# Side-chain swaps in a minibinder against an aminoalkylphosphonic acid N-acetyltransferase

This site on the Pseudoruegeria aminoalkylphosphonic acid N-acetyltransferase poses a mixed chemical problem: a binder must accommodate charged side chains, aromatic rings and glycine-rich backbone all at once. All structures here are computed, and every reported rise, fall or lack of change is likewise an estimate, not a measurement.

Target sequence: MTVSVEEKRISVRAAGRQDVPALLTMIAALAAHHGDAARIDAQGLQDALFGPQAWARVALAEIDGRPVGYAALRVTGLLHFARRGLDLHHLYVAPAHRGQGVGRALVAHAEALGRSLGCEHLLVSADPANWQARRAYERMGFVSRTVQAAHYGKAL

Starting binder, 85 residues: SKRFKKEASELLDELEELGYPAFSRYMREFFKKYLANPDDFDDSVFNSLDKEVRKEYEAMLKDPRGRELYERLERLFEEYERENR

Modelled complex:
Amino acid sequence: MTVSVEEKRISVRAAGRQDVPALLTMIAALAAHHGDAARIDAQGLQDALFGPQAWARVALAEIDGRPVGYAALRVTGLLHFARRGLDLHHLYVAPAHRGQGVGRALVAHAEALGRSLGCEHLLVSADPANWQARRAYERMGFVSRTVQAAHYGKAL
Amino acid sequence: SKRFKKEASELLDELEELGYPAFSRYMREFFKKYLANPDDFDDSVFNSLDKEVRKEYEAMLKDPRGRELYERLERLFEEYERENR
């Protein structure tokens, strides 16, 4: 019996409440890569994605029904232009599944979601020193933009 | 390209000697992965760098010699990409 060498099917869908345990694991893995610890717990994630004041969206990538990556997204906009953007805030692929098109599938999902929401742009940020991320986004069709505005913050 | 590999390695040797070894190591790993599989998008999912690499990058750009070497490395890679697309 010959077994297919390339059998995987990547599916991407909106995350549901049942996905919270897998998402917490992947969010912690992303934070650890950056040298941080994740601050969000199960309740915080449920509130962020599914609560009455939800402020984020997550797309989940699966292979054979198993979670292998996610994209965290946020709709943005300028009220006086009535324009929307979709900000891809996090993109994560589990190490064992890299190089298989999962990241591209997550971005394609974000593009389709943005179009369905009437967004004019899909936005991503990369650290200027992170040549790997910058090149990958450029190959996916993102165009680098210069930002010159000063940014101010105040702790609440 | 043999020329790109040689010139990039020389610039990274200089950056390492100048005081930026973590950044130089990061760049060697990037070039190795890129040359082996330039279309691998999944390794790009991390939007921030290791803390020590980021610290060295910031220091390098404040050092006139470090900035010069980094900008030469950028130009070298952009030329390579243009020639090999």

Each round alters the template, meaning the best design so far. Swaps always refer to the binder.

## 1. F41D+F77V

Binder Phe41, in helix 3, rests against target Arg104, Ala136, Arg139 and Met140, while Phe77, in helix 5, touches target Trp131 and Arg135. Computed binding stays about level, and the template is unchanged. Asp41 forms a salt bridge with target Arg104 and a hydrogen bond to the Gly101 backbone, and Val77 retains only Trp131. New polar bonds may offset lost packing.

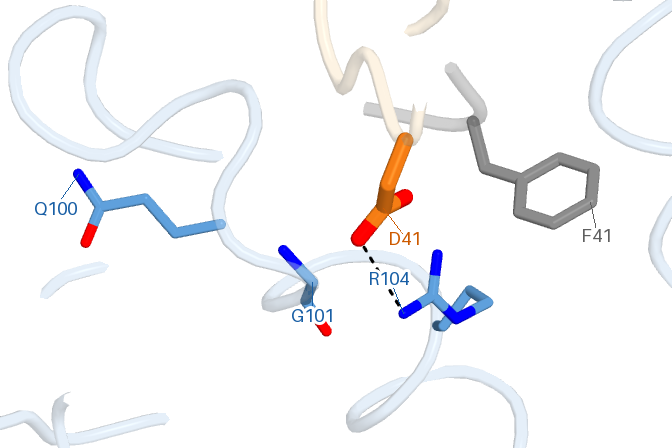
F41D near target Gln100, Gly101 and Arg104, with the old side chain gray, the new one orange and target residues blue. Here and below, any dashes link polar atoms that lie close in one sampled model; the discussion ignores those that don't recur across predictions.

## 2. F41W+Y57M

Binder Phe41 has the same neighbors as before, and Tyr57, in helix 4, touches target Ala129. The pair is expected to hurt and is dropped. The variant has no reliable modelled placement, so contacts cannot explain the loss.

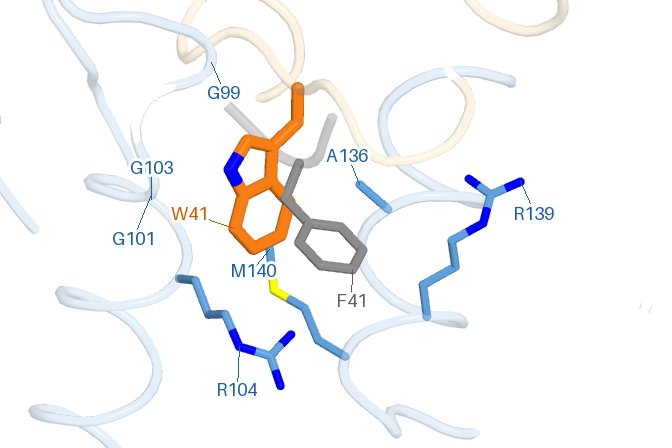
F41W laid onto the earlier design's pose, near target Arg104, Ala136, Arg139 and Met140.

## 3. F41W

Alone, this swap enlarges the ring lying against target Arg104, Ala136, Arg139 and Met140. The prediction hardly moves, so the template stands. Trp41 keeps those partners, which suggests that the previous loss comes from Y57M or from the combination.

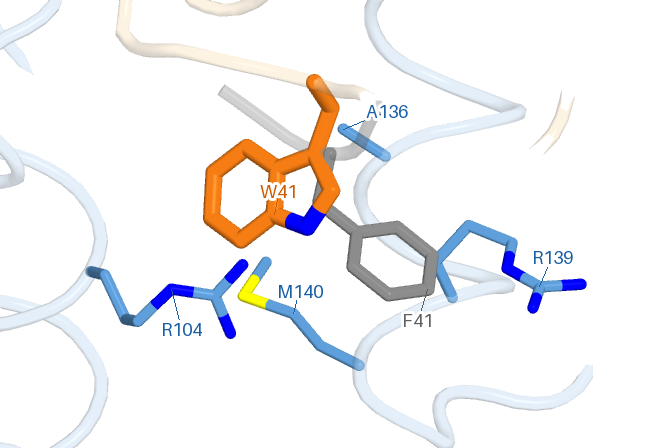
F41W with target Arg104, Ala136, Arg139 and Met140.

## 4. S44P

Binder Ser44, in the loop after helix 3, has no stable contact with the target. With proline, computed binding goes up sharply, and the variant becomes the template. Pro44 nestles among target Leu91, Gly103, Ala136, Tyr137 and Met140. Its compact ring probably fills this largely nonpolar pocket while stiffening the loop, outweighing the hydrogen bonds that binder Tyr26 loses.

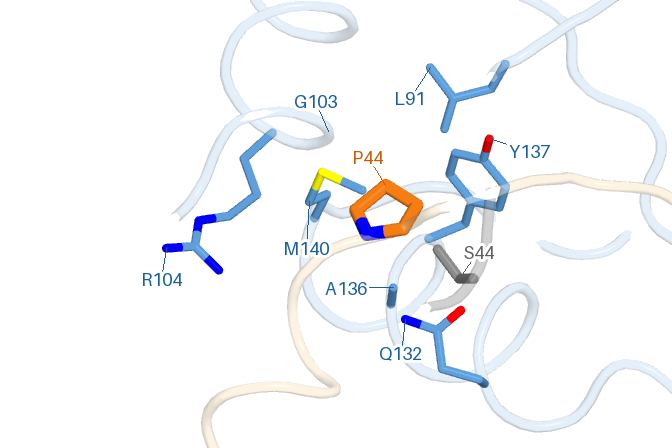
S44P among target Leu91, Gly103, Ala136, Tyr137 and Met140.

## 5. D43E

Binder loop residue Asp43 hydrogen-bonds to the backbone of target Gly101, Gly103 and Arg104. The longer acid is predicted to be neutral and is not adopted. Glu43 extends the bonding across the target backbone from Gly99 to Arg104. Either carboxylate apparently suits these backbone amides, and extra reach adds little.

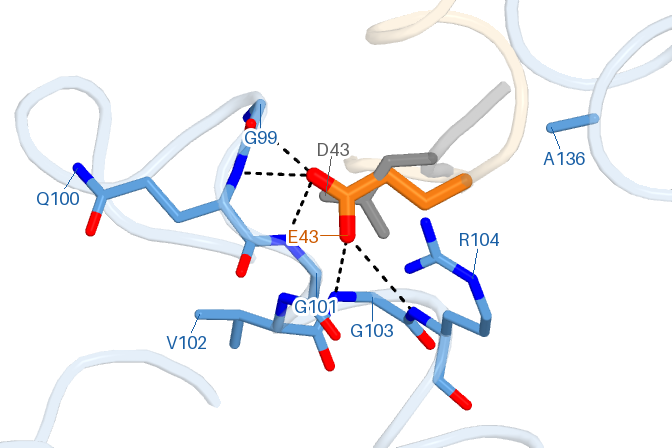
D43E beside the target stretch from Gly99 to Arg104.

## 6. P44M

Binder Pro44 occupies the pocket around target Leu91, Tyr137 and Met140. The modelled interface deteriorates with methionine, so proline stays. Met44 only grazes target Gln132 and Ala136, and binder Val45 loses its backbone bond to target Val93. Nonpolar character alone seems insufficient without proline's shape and rigidity.

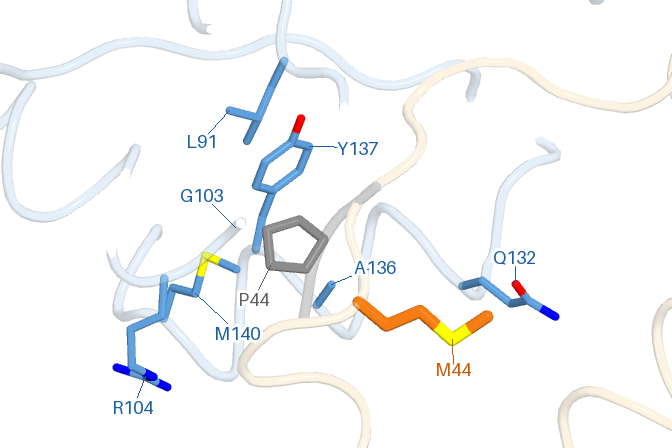
P44M near target Leu91, Gln132, Ala136, Tyr137 and Met140.

## 7. N47L

Binder loop residue Asn47 touches target Ala126, hydrogen-bonds to Tyr137, and bonds through its backbone to Asp127 and Asn130. Leucine brings a predicted loss and is set aside. Leu47 keeps these backbone bonds and contacts target Leu88, His89, His90, Val124 and Tyr137, but cannot hydrogen-bond to the tyrosine. The added packing probably fails to replace that polar link.

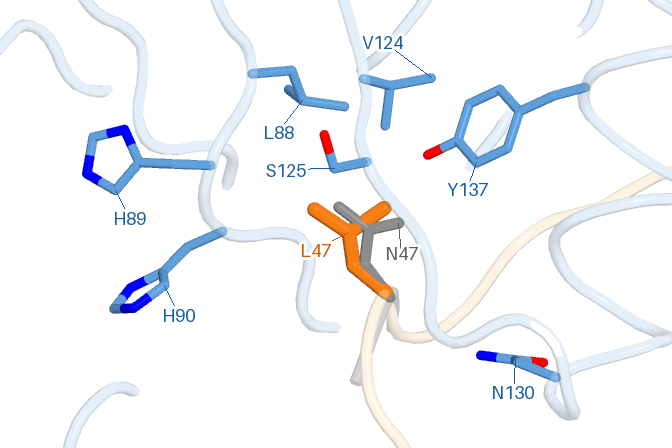
N47L with target Leu88, His89, His90, Val124 and Tyr137.

## 8. S48Y

Binder Ser48, also in the loop, touches target His34 and bonds through its backbone to His33 and His34. The tyrosine variant is more likely to bind, by the model, and takes over as template. Tyr48 keeps those interactions, reaches target Ser125, Ala126 and Asp127, and hydrogen-bonds to the Ser125 backbone. The ring seems to span a gap that serine leaves open.

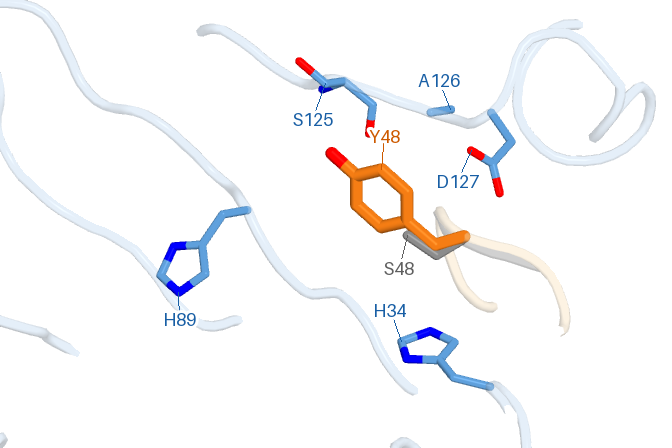
S48Y with target His34, Ser125, Ala126 and Asp127.

## 9. E81R

Binder Glu81, in helix 5, forms a salt bridge with target Arg135. Computed binding goes down on reversing the charge, and Glu81 is retained. Arg81 finds a new salt bridge with target Glu138 but sits close to Arg135, where repulsion plausibly outweighs that gain.

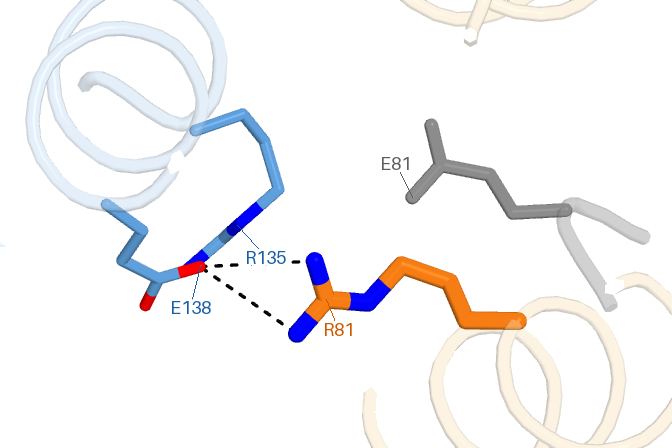
E81R with target Arg135 and Glu138.

## 10. F41E+R54K

In the current template, binder Phe41 touches target Gln132 and bonds through its backbone to Arg135. Binder Arg54, in helix 4, forms a salt bridge with target Asp127. Together the swaps give a predicted gain, and both enter the template. Glu41 still touches Gln132 and moves its backbone bond there, Lys54 preserves the salt bridge, and binder Tyr26 regains its hydrogen bond to target Asn130. An acid may suit the arginine-rich surroundings, but neither swap can be credited separately.

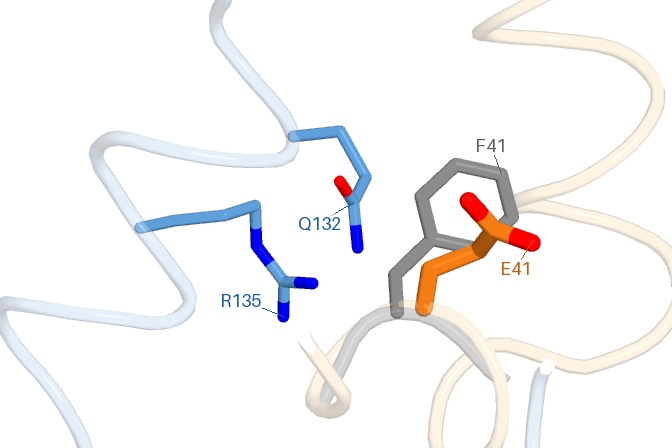
F41E near target Gln132 and Arg135.

## 11. Y48Q

Binder Tyr48 contacts target His34, His90, Ser125, Ala126 and Asp127. Glutamine is expected to hurt, so the tyrosine remains. Gln48 lies against only His34 and Asp127 and lacks the hydrogen bond to the Ser125 backbone. Like serine, it appears unable to match the ring's coverage.

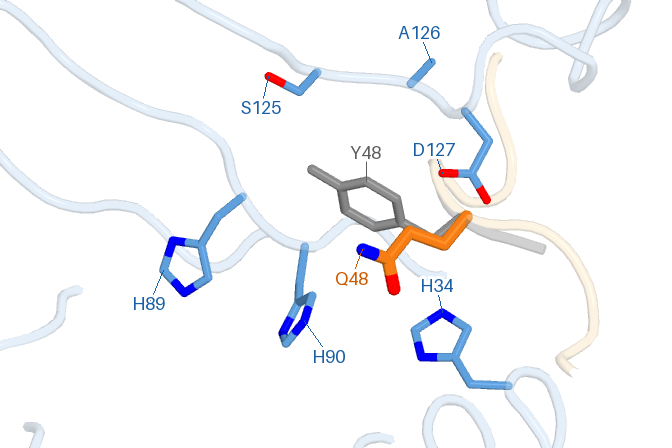
Y48Q among target His34, His90, Ser125, Ala126 and Asp127.

## 12. D42P

Binder Asp42, in helix 3, forms salt bridges with target Arg135 and Arg139. The proline variant is less likely to bind, by the model, and is not kept. Pro42 touches both arginines and Ala136, and its backbone bonds to target Arg104. Losing the negative charge is the likely cost, though proline may also disturb the helix.

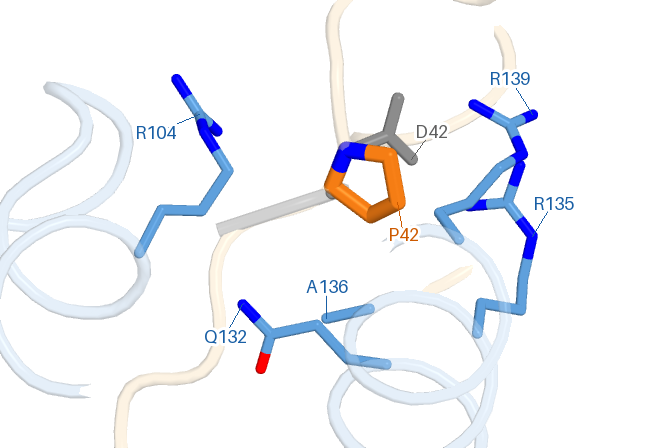
D42P near target Arg104, Arg135, Ala136 and Arg139.

## 13. E74K+R85K

Binder Glu74, in helix 5, lies against target Trp131, and the terminal Arg85 sits near the like-charged target Arg135 and Arg139. The result is a large predicted loss, leaving the template as it is. Lys74 still touches Trp131 and Lys85 stays near Arg139, while binder Asp40 and Glu41 lose their target contacts. Extra positive charge facing a basic helix may contribute, but the swaps are not separated.

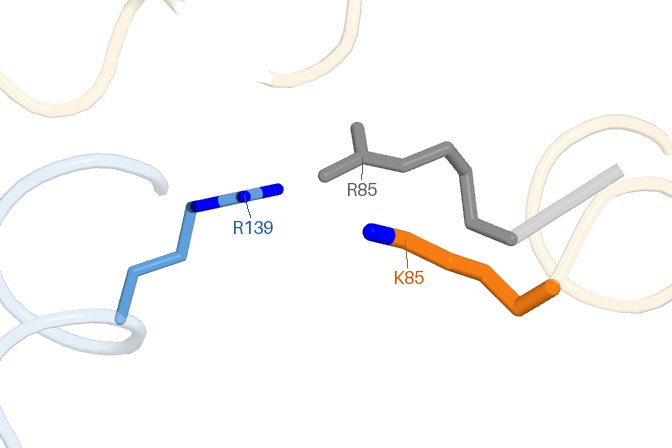
R85K beside target Arg139, with the old binder laid onto the new pose.

## 14. N47V

Binder Asn47 now hydrogen-bonds to the target His89 backbone as well as to Tyr137, Asp127 and Asn130. With valine the modelled interface deteriorates severely, and asparagine stays. Val47 merely brushes target Asn130, and binder Val45, Phe46 and Tyr48 lose hydrogen bonds too. Like leucine it lacks a polar side chain, and its branching next to the backbone may also distort the loop.

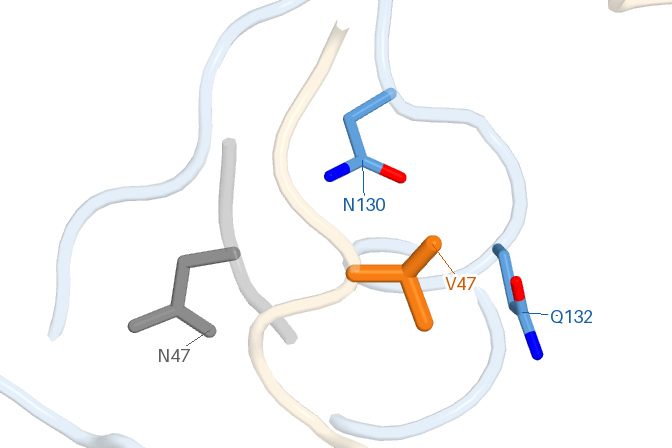
N47V near target Asn130 and Gln132, with the old binder laid onto the new pose.

## 15. Y57I+R85E

Binder Tyr57 covers target Pro128 and Ala129, and Arg85 lies near target Arg135 and Arg139. Computed binding goes down steeply, and neither swap is kept. Ile57 retains only Ala129, while Glu85 has no lasting target contact despite its complementary charge. Round 2 also replaces Tyr57 and ends in a predicted loss, which hints that the ring matters, though neither round isolates it.

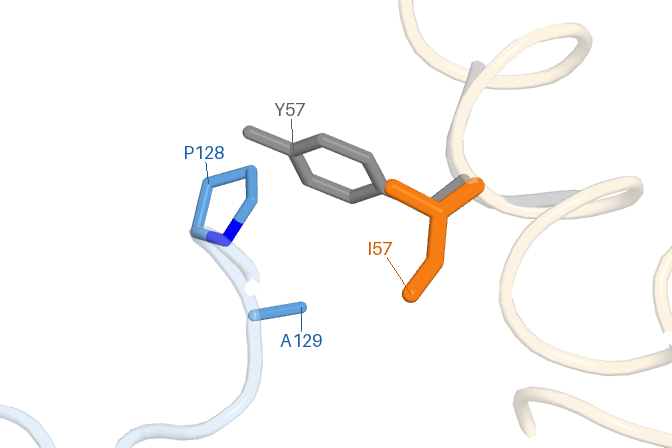
Y57I with target Pro128 and Ala129.

## The resulting design

The best design is the template from round 10, carrying F41E+S44P+S48Y+R54K. Its predicted binding is far better than that of the start, and its interface is modelled with confidence.

Final sequence: SKRFKKEASELLDELEELGYPAFSRYMREFFKKYLANPDDEDDPVFNYLDKEVKKEYEAMLKDPRGRELYERLERLFEEYERENR

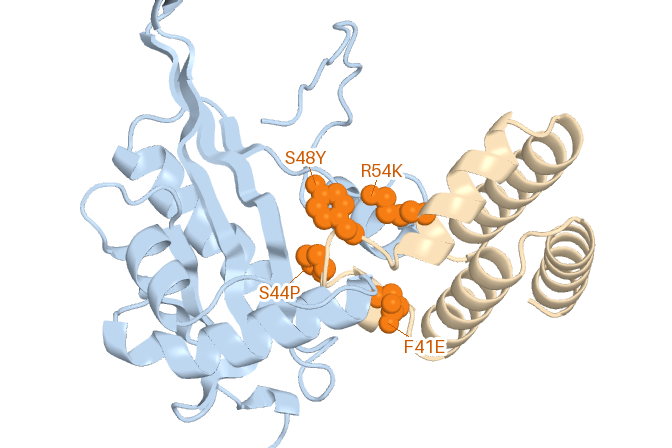
The whole final complex, with the target pale blue, the binder pale orange and side chains that differ from the start as orange spheres.

## What the target wants

The predictions favor a closely fitted binder loop. Position 44 wants proline in the pocket by target Leu91, Tyr137 and Met140. Position 47 wants asparagine's hydrogen bonds, and position 48 a tyrosine reaching from target His34 to Ser125. At 43, either acid serves the target's glycine-rich backbone.

Around the loop, the predictions favor acids at binder positions 42 and 81, facing target Arg135 and, for 42, Arg139. Position 41 appears tolerant, and its glutamate is supported only together with Lys54, which pairs with target Asp127. Binder Met27, Phe30, Phe31, Tyr70, Leu73 and Phe77 enclose target Trp131, although none is varied alone.

The swaps to avoid, by the model, are serine or methionine at 44, aliphatic residues at 47, serine or glutamine at 48, and loss of the acid at 42 or 81. Tyr57 and Glu74 are best retained, on the less certain evidence of paired swaps.